# Mutating an antibody Fv against SarZ

The antibody covers a mostly helical surface near the C-terminus of SarZ, an HTH-type transcriptional regulator from Bacilli. A small hydrophobic patch lies there among glutamates, next to a stretch rich in asparagine and lysine.

Target sequence: MPNFKDNQPIPLDDHLCFSLYATSRAIQKLYHGGLSECKLTYPQYLVLVALYEHQELTVKKLGALLSLDSGTLTPLLKRLENEGLLTRNRSKSDERVVNVHLTDAGVAKREEANNLPEILVEKSGLSEAEWNQLENLSNKLYENISK

Starting Fv: VH: DVQLQESGPSLVKPSQTLSLTCSVTGDSGGIGKLSWIRKFPGNRLEYMGYVLYGVMTYYNPSLKSRISITRDTSKNQYYLDLNSVTTEDTATYYCANKRLKYWGQGTLVTVSA VL: DIVLTQSPATLSVTPGNSVSLSCRASQSISTDVHWYQQKSHESPRLLIKYTENLVSGIPSRFRGRGRGTRFRLSINSVETEDFGMYFCQQSLELPLTFGGGTKLEIK

The predicted pose of the binder on its target:
């Protein structure tokens, strides 16, 4: 373990965690720009991606997949429903369960939207070797600290 | 979960091109990195290469002049082409996802006159 | 390329006993080794990531350890479904490379 007993704070530029945080924010900003022409926010895009893949999900399961609580997810779904991109239906067997699925317009919207990961590959400036190193190190760090 | 399935001919003549398809279904898988791996008689595994989103490729240097890995942008399908095959290319061919967690069933390709 | 050498080539064991399989790398690969099981006519099954991280759904009798150039996969109290081939794989550098395998068979 490094010894930090010099009574000196570690400068922000030396924080790996801040570098990762700043990079994540830069990626999200890049993605927002890529979504502006199709008039989606990033969370709305993710909802479309998930429902396109799974056809129908409960609100609870969709929230778990996207790591969003109901307070964030419900207004998001209402807006997408008002735009005609999805519908929400209560389950006949348990009215606390709400099912969500894409309309035909929602399906078309997902198919027109950019694949955000491709934008990152194109803009990253990383070689194939560098991309693989970053991917491997990121996954390794995640697997080790998430135990 | 991701489901992967290889398809293509089981017999190829020497000097021809071996062409295989990997079809990807299920979860959100199949978008992103798709790898090809082959297993020779005698259980030696060889990583052949990958395609990432159809825009970035890696090919094992041992195969670089003969291999092409591509994606059909209109389908969730990926292709392996291996040119100028010899009997030494006889193997079971697998496609697999980016971290090699999900593998196809494998398809045996025999190269024989 | 990084060469992975597995030993022994074949390991015979009576169910209920414990075994340990070795994987040696030609150069340091830190902890970047992964372990697979492959039974006859099946695709490889990922067991362990980054030396010791057990994949969800894999029994806890499987355990990995090691660092640098020497790695081991242990199976405590081998069960009949554990017989088959075992491969190590490194992810430090491209091309990804695999060991030659260890066949675990009934004694």
């Amino acid at each position: 373990m490094p010894n930090f007993k010099d009574n000196q704070p570690i400068p922000l530029d030396d924080h790996l965690c801040f570098s990762l945080y700043a990079t994540s924010r830069a990626i999200q900003k890049l993605y927002h720009g890529g979504l502006s022409e199709c008039k989606l926010t990033y969370p709305q895009y993710l909802v479309l991606v998930a429902l396109y893949e799974h056809q129908e999900l409960t609100v609870k399961k969709l929230g778990a997949l996207l790591s969003l609580d109901s307070g964030t997810l419900t207004p998001l779904l209402k807006r997408l429903e008002n735009e005609g991109l999805l519908t929400r239906n209560r389950s006949k067997s348990d009215e606390r369960v709400v099912n969500v699925h894409l309309t035909d317009a929602g399906v078309a919207k997902r198919e027109e939207a950019n694949n955000l990961p491709e934008i990152l590959v194109e803009k990253s400036g990383l070689s194939e070797a560098e991309w693989n190193q970053l991917e491997n190190l990121s996954n390794k760090l995640y697997e080790n600290i998430s135990k | 979960d991701v489901q992967l399935q290889e398809s293509g001919p089981s017999l190829v003549k020497p000097s021809q091109t071996l062409s295989l398809t990997c079809s990807v279904t299920g979860d959100s898988g199949g978008i992103g990195k798709l790898s090809w791996i082959r297993k020779f008689p005698g259980n030696r595994l060889e990583y052949m290469g990958y395609v990432l989103y159809g825009v970035m490729t890696y090919y094992n240097p041992s195969l670089k002049s003969r291999i092409s890995i591509t994606r059909d942008t209109s389908k969730n399908q990926y292709y392996l082409d291996l040119n100028s095959v010899t009997t030494e290319d006889t193997a079971t061919y697998y496609c697999a996802n980016k971290r090699l967690k999900y593998w196809g069933q494998g398809t045996l390709v025999t190269v024989s006159a | 390329d990084i060469v992975l050498t597995q030993s022994p080539a074949t390991l015979s064991v009576t169910p209920g006993n414990s075994v340990s399989l070795s994987c040696r790398a030609s150069q340091s690969i830190s902890t970047d080794v992964h372990w697979y099981q492959q039974k006859s006519h099946e695709s490889p099954r990922l067991l362990i990531k980054y030396t010791e991280n057990l994949v969800s759904g894999i029994p806890s009798r499987f355990r990995g350890r090691g660092r640098g150039t020497r790695f081991r996969l242990s199976i405590n109290s081998v069960e009949t479904e554990d017989f088959g081939m075992y491969f190590c794989q490194q992810s430090l550098e491209l091309p990804l490379t695999f060991g030659g395998g260890t066949k675990l068979e009934i004694k």

All structures and outcomes here come from computation, not experiment. Numbering is sequential along each chain. Binder residues are marked VH or VL, and unmarked residues belong to SarZ.

At the start, CDR-H2 covers Val121 and Trp131, and VH Lys33 pairs with Glu135. VL meets the polar stretch from Asn132 to Lys147. Each step mutates the best design so far.

## Step 1: VH S28P + VL D32E + VL L94N

Compared with the starting design, VH S28P + VL D32E + VL L94N produces looser predicted binding and is dropped. Originally, VH Ser28 makes a backbone hydrogen bond to Glu53, VL Asp32 bonds to Asn136 and forms a salt bridge with Lys140, and VL Leu94 rests against Asn132. Proline restricts the backbone and glutamate lengthens the acid's reach, but the variant cannot be placed reliably, so the cause stays open.

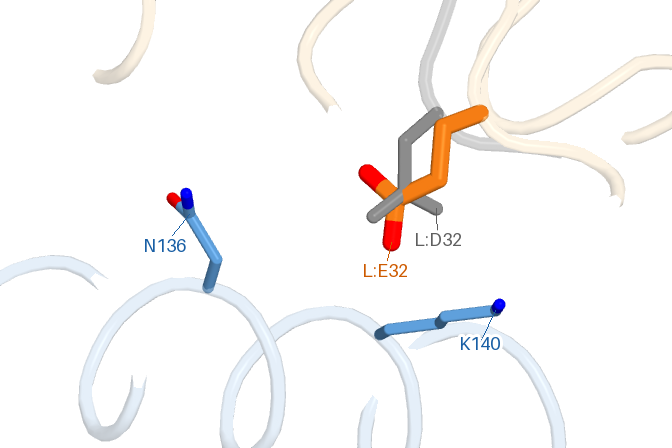
VL D32E beside Asn136 and Lys140, with the old side chain gray, the new one orange and target residues blue. The close-ups each come from a single predicted structure, whose polar contacts are dashed; the text counts only contacts that most of the models share.

## Step 2: VH D27Q + VH Y53F + VH V55I

VH D27Q + VH Y53F + VH V55I favorably shifts modelled binding and is carried forward. VH Gln27 settles against Glu53, which the aspartate only grazed, plausibly because repulsion between acids is gone. VH Phe53 keeps the tyrosine's contacts with Pro117, Glu118 and Val121, while VH Ile55 reaches Glu118 where valine met Val121. VH Ser28 also gains contact with Tyr52 and a hydrogen bond to Gln55. The mutations share the credit.

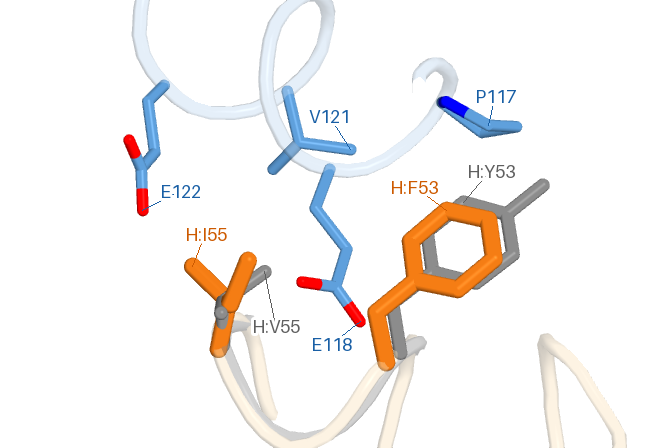
VH Y53F + VH V55I with Pro117, Glu118, Val121 and Glu122.

## Step 3: VL Y50N + VL L94E

Per the model, VL Y50N + VL L94E probably lowers affinity sharply, and the pair is discarded. VL Tyr50 hydrogen-bonds to Asn136 and Asn139 and lies across both, along with Lys140 and Glu143. Asparagine is likely too small to cover that area, and VL Glu94 replaces a nonpolar contact at Asn132 with a charge. No dependable arrangement emerges to separate these effects.

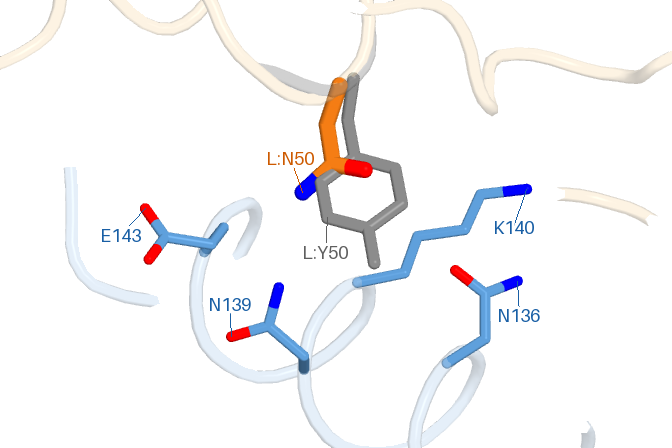
VL Y50N, laid onto the earlier design's pose, with Asn136, Asn139, Lys140 and Glu143.

## Step 4: VH T57I + VL N53Y

Compared with the best design so far, VH T57I + VL N53Y produces tighter predicted binding, and both are kept. VL Asn53 hydrogen-bonded to Asn144 and Lys147. Tyrosine retains the Asn144 bond and lays its ring against Glu143 and Lys147, whose carbon chains offer nonpolar surface. VH Ile57, like threonine, only brushes Glu128, so the ring is the likelier contributor.

Elsewhere, VH Tyr50 gains a bond to the Glu128 backbone and VH Arg99 meets Glu135. The bonds from VL Thr31 to Lys140 and VL Tyr50 to Asn139 disappear.

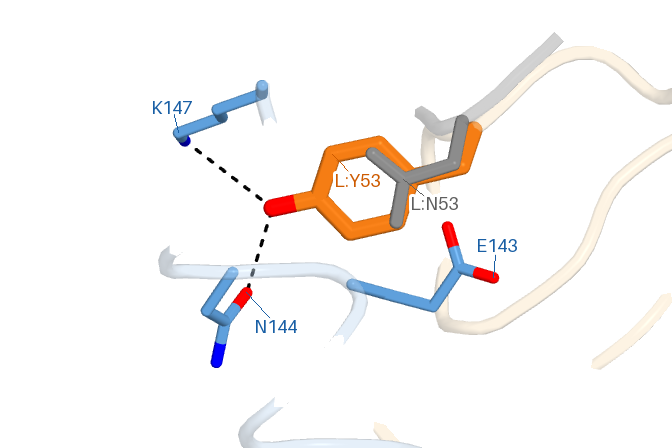
VL N53Y with Glu143, Asn144 and Lys147.

## Step 5: VH Y50M + VL S30R + VL Y50Q

VH Y50M + VL S30R + VL Y50Q shifts predicted binding very unfavorably and is set aside. Methionine cannot reproduce the hydroxyl bond of VH Tyr50 to Glu128. Arginine puts a positive charge where VL Ser30 bonded to Lys140, and glutamine removes the broad VL Tyr50 ring. Any of these might matter, since the modelled complex is too uncertain to inspect.

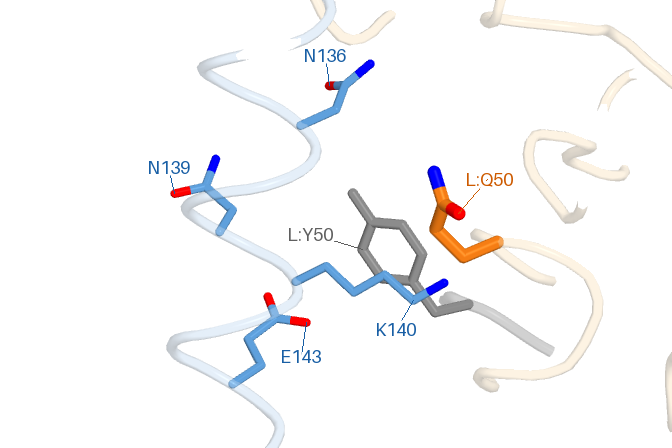
VL Y50Q with Asn136, Asn139, Lys140 and Glu143.

## Step 6: VL S30T + VL Y53A + VL L94F

Per the model, VL S30T + VL Y53A + VL L94F probably lowers affinity, so it is not kept. VL Thr30 preserves the Lys140 bond, VL Phe94 still meets Asn132, and VH Tyr50 switches its bond from Glu128 to Asn132. The clearest loss is at VL Ala53, which gives up Asn144 and Lys147 and hardly reaches Glu143. This fits a useful role for the tyrosine without isolating it.

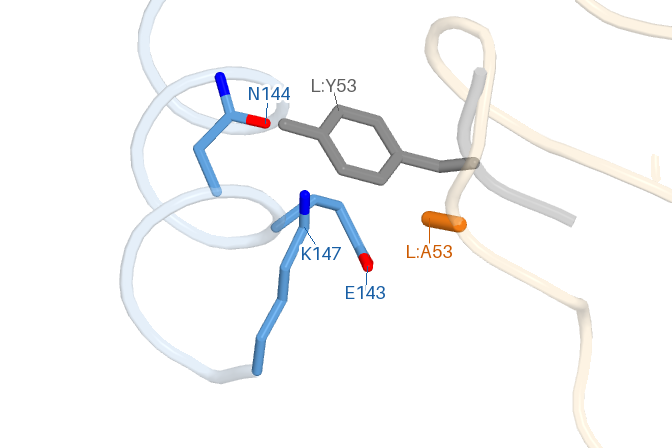
VL Y53A with Glu143, Asn144 and Lys147.

## Step 7: VH Y50F + VH K98S + VL S91N

Against the best design so far, VH Y50F + VH K98S + VL S91N produces tighter computed binding and is adopted. VL Asn91 bonds to Asn136 through backbone and side chain, as serine did. VH Phe50 loses the Glu128 bond, and VH Ser98 skims Glu135 where lysine had no lasting contact. VH Arg99 no longer rests on Glu135. These contacts do not explain the gain.

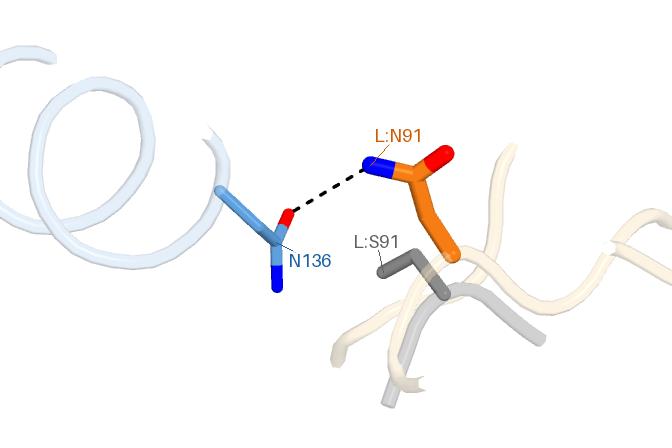
VL S91N beside Asn136.

## Step 8: VH I31L + VH F50Y + VH M56L

VH I31L + VH F50Y + VH M56L leaves predicted binding about where it was, so the step 7 design stays. VH Tyr50 restores the bond to the Glu128 backbone. VH Leu56 covers Val121, Glu128 and Trp131 as methionine did, and adds Ser127. Neither VH Ile31 nor VH Leu31 steadily touches SarZ. An extra hydrogen bond need not help, perhaps because both partners must first shed water.

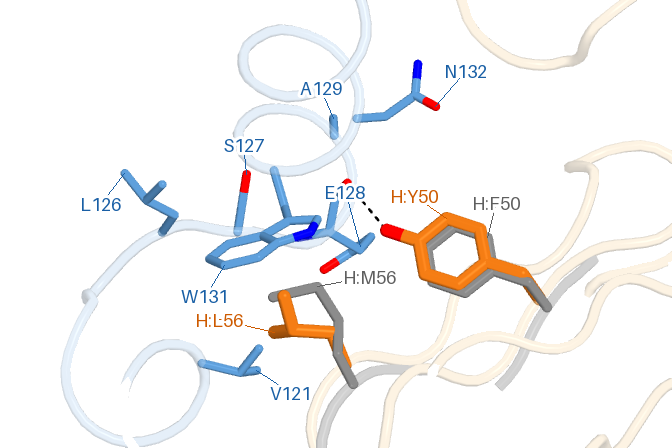
VH M56L + VH F50Y with Val121, Ser127, Glu128 and Trp131.

## Step 9: VH Q27R + VH G29R

Per the model, VH Q27R + VH G29R probably does not alter affinity, and neither is retained. VH Arg27 lies against Tyr52 and Gln55, whereas glutamine by now only grazes Glu53. VH Arg29 finds no stable partner where glycine brushed Tyr52, and VH Ser28 loses its Tyr52 contact. The loop seems to trade contacts without forming a salt bridge.

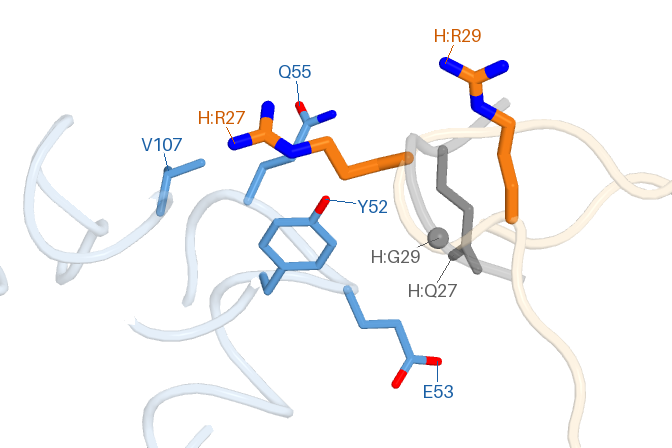
VH Q27R + VH G29R with Tyr52, Glu53 and Gln55.

## Step 10: VH M56L + VL L96F

Relative to the best design so far, VH M56L + VL L96F produces roughly equivalent predicted binding and is left behind. VH Leu56 again keeps methionine's contacts and adds Ser127. The larger VL Phe96 reaches Asn132, where leucine made no steady contact. Touching that small polar side chain apparently adds little.

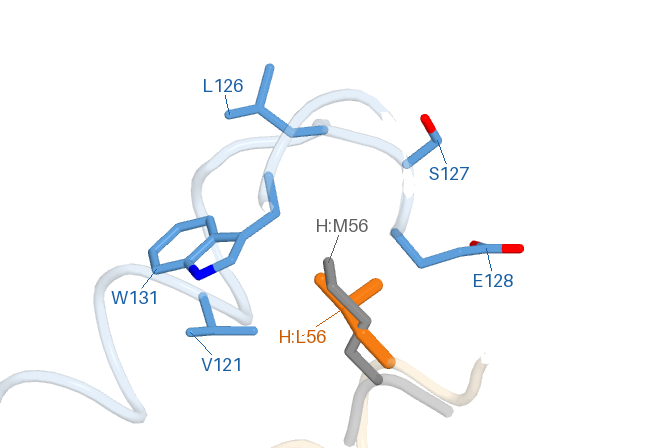
VH M56L with Val121, Ser127, Glu128 and Trp131.

## Step 11: VH F50Y + VH M56L + VL S30D

VH F50Y + VH M56L + VL S30D leaves modelled binding essentially unchanged and is not adopted. The VH pair behaves as in step 8, while VH Gln27 gains Gln55 and VH Ser28 loses Tyr52. VL Asp30 turns serine's hydrogen bond with Lys140 into a salt bridge. That lysine already pairs with VL Asp32, which may limit the value of another acid.

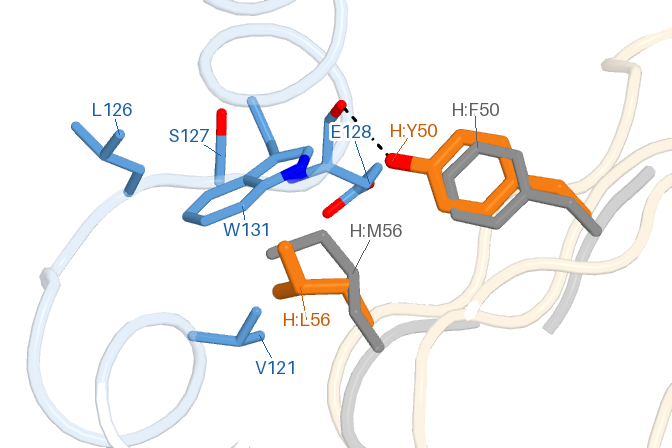
VH M56L + VH F50Y with Val121, Ser127, Glu128 and Trp131.

## Step 12: VH S98V + VL S30Y + VL E93G

Per the model, VH S98V + VL S30Y + VL E93G probably lowers affinity greatly, and the set is dropped. VH Ser98 and VL Glu93 only skim Glu135 and Asn132, while VL Ser30 bonds to Lys140. Tyrosine could crowd that lysine, and valine or glycine could reshape their loops. With no trustworthy placement, these remain guesses.

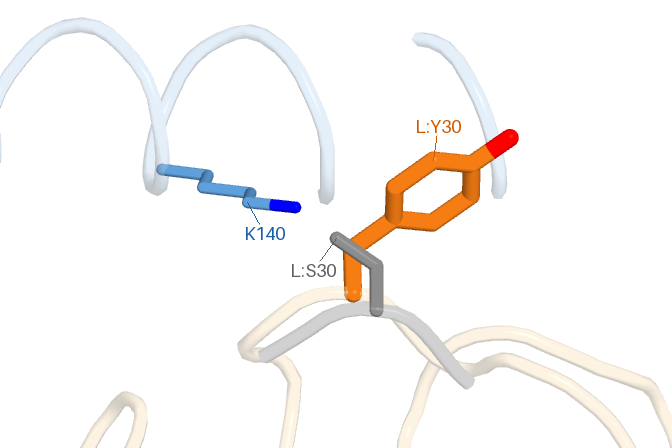
VL S30Y beside Lys140, laid onto the earlier design's pose.

## Step 13: VH L52A + VL Y50E + VL N91E

Compared with the best design so far, VH L52A + VL Y50E + VL N91E produces far looser predicted binding and is discarded. Alanine removes most of the side chain covering Val121 and Trp131. The glutamates replace VL Tyr50 and VL Asn91, both bonded to Asn136, and add negative charge against an acidic surface. The model finds no clear binding mode, possibly because both chains lose support.

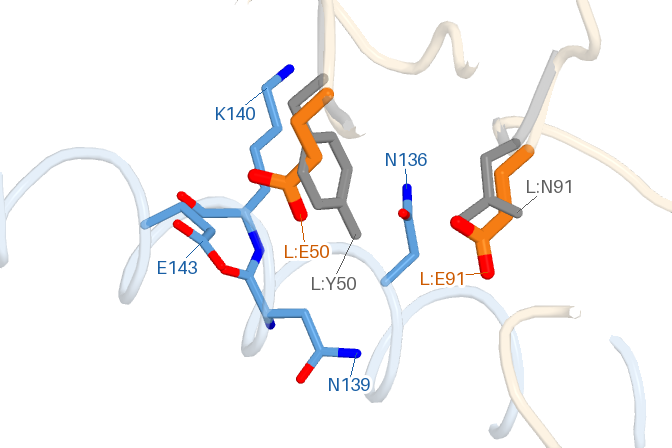
VL Y50E + VL N91E, laid onto the earlier design's pose, with Asn136, Asn139, Lys140 and Glu143.

## Step 14: VH F50Y + VH M56L

VH F50Y + VH M56L leaves computed binding much as it was, and the best design so far stands. The Glu128 bond and Ser127 contact return, and VH Arg71 gains a salt bridge with Glu118. Because the pair is neutral alone, VH I31L in step 8 and VL S30D in step 11 were probably near neutral too.

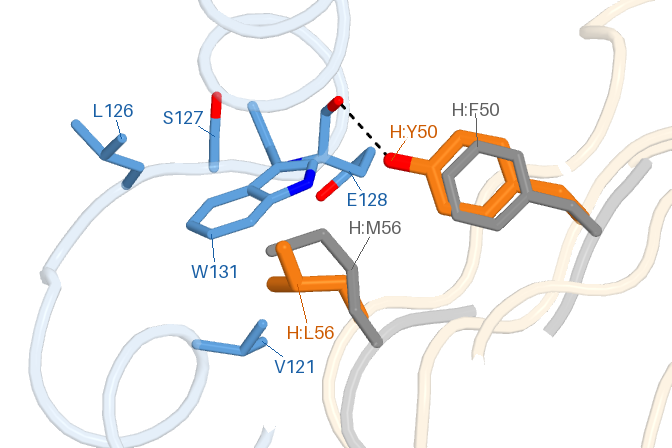
VH M56L + VH F50Y with Val121, Ser127, Glu128 and Trp131.

## Step 15: VH G29M + VL Y50H

Per the model, VH G29M + VL Y50H probably does not alter affinity, so it is not carried forward. VH Met29 extends to Tyr52 and Glu53, and VH Ser28 trades its packing against Tyr52 for a backbone bond. VL His50 bonds to Asn136 and Glu143 and still covers Asn139 and Lys140, though tyrosine's bond to the Asn136 backbone is lost. Unlike asparagine, glutamine or glutamate, histidine keeps an aromatic ring, which may explain the tolerance.

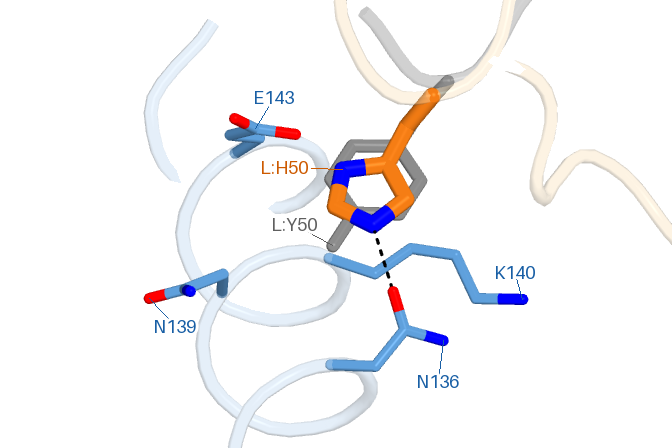
VL Y50H with Asn136, Asn139, Lys140 and Glu143.

## Step 16: VH S28E + VH I55V + VH Y58D

VH S28E + VH I55V + VH Y58D shifts predicted binding strongly for the worse and is not kept. VH Glu28 still meets Tyr52 but sits close to the like-charged Glu111. VH Asp58 replaces a ring against Glu128 with another acid. VH Val55 keeps Val121 and Glu122 but loses Glu118, which gains a salt bridge with VH Arg71. Repulsion and reduced packing are plausible causes.

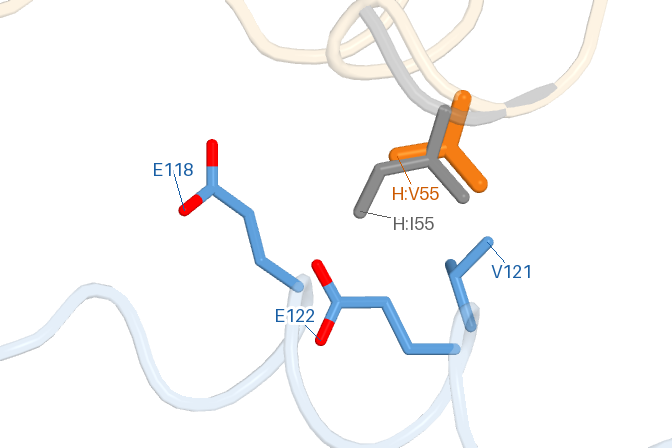
VH I55V with Glu118, Val121 and Glu122.

## The resulting design

The best design overall comes from step 7 and carries VH D27Q + Y50F + Y53F + V55I + T57I + K98S and VL N53Y + S91N. Its interface is modelled with confidence, and its predicted binding is far better than at the start.

Final Fv: VH: DVQLQESGPSLVKPSQTLSLTCSVTGQSGGIGKLSWIRKFPGNRLEYMGFVLFGIMIYYNPSLKSRISITRDTSKNQYYLDLNSVTTEDTATYYCANSRLKYWGQGTLVTVSA VL: DIVLTQSPATLSVTPGNSVSLSCRASQSISTDVHWYQQKSHESPRLLIKYTEYLVSGIPSRFRGRGRGTRFRLSINSVETEDFGMYFCQQNLELPLTFGGGTKLEIK

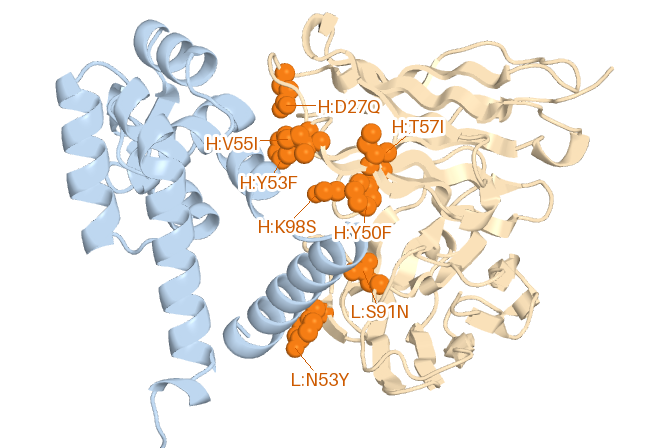
The whole final complex, with SarZ pale blue, the binder pale orange and side chains that differ from the start as orange spheres.

## What SarZ wants from a binder

The predictions favor hydrophobic cover over Pro117, Val121 and Trp131, supplied by VH Leu52, Phe53, Ile55 and either Met56 or Leu56. VH Tyr58 rests against neighboring Glu128.

Along the polar stretch, they favor rings that can also hydrogen-bond: tyrosine or histidine at VL 50, and tyrosine at VL 53. VL Asp32 and VL Asn91 bond to Asn136, and a small serine or aspartate at VL 30 suits Lys140. Complementary charges complete the site: VH Lys33 with Glu135, VL Asp32 with Lys140, VL Lys49 with Glu143 and VL Glu52 with Lys147.

The predictions argue against acids at VH 28 and VH 58, bulky residues at VL 30, removing the rings at VL 50 or VL 53, and shrinking VH Leu52 or replacing VL Leu94. These mutations all came in combination, so each warning is an inference.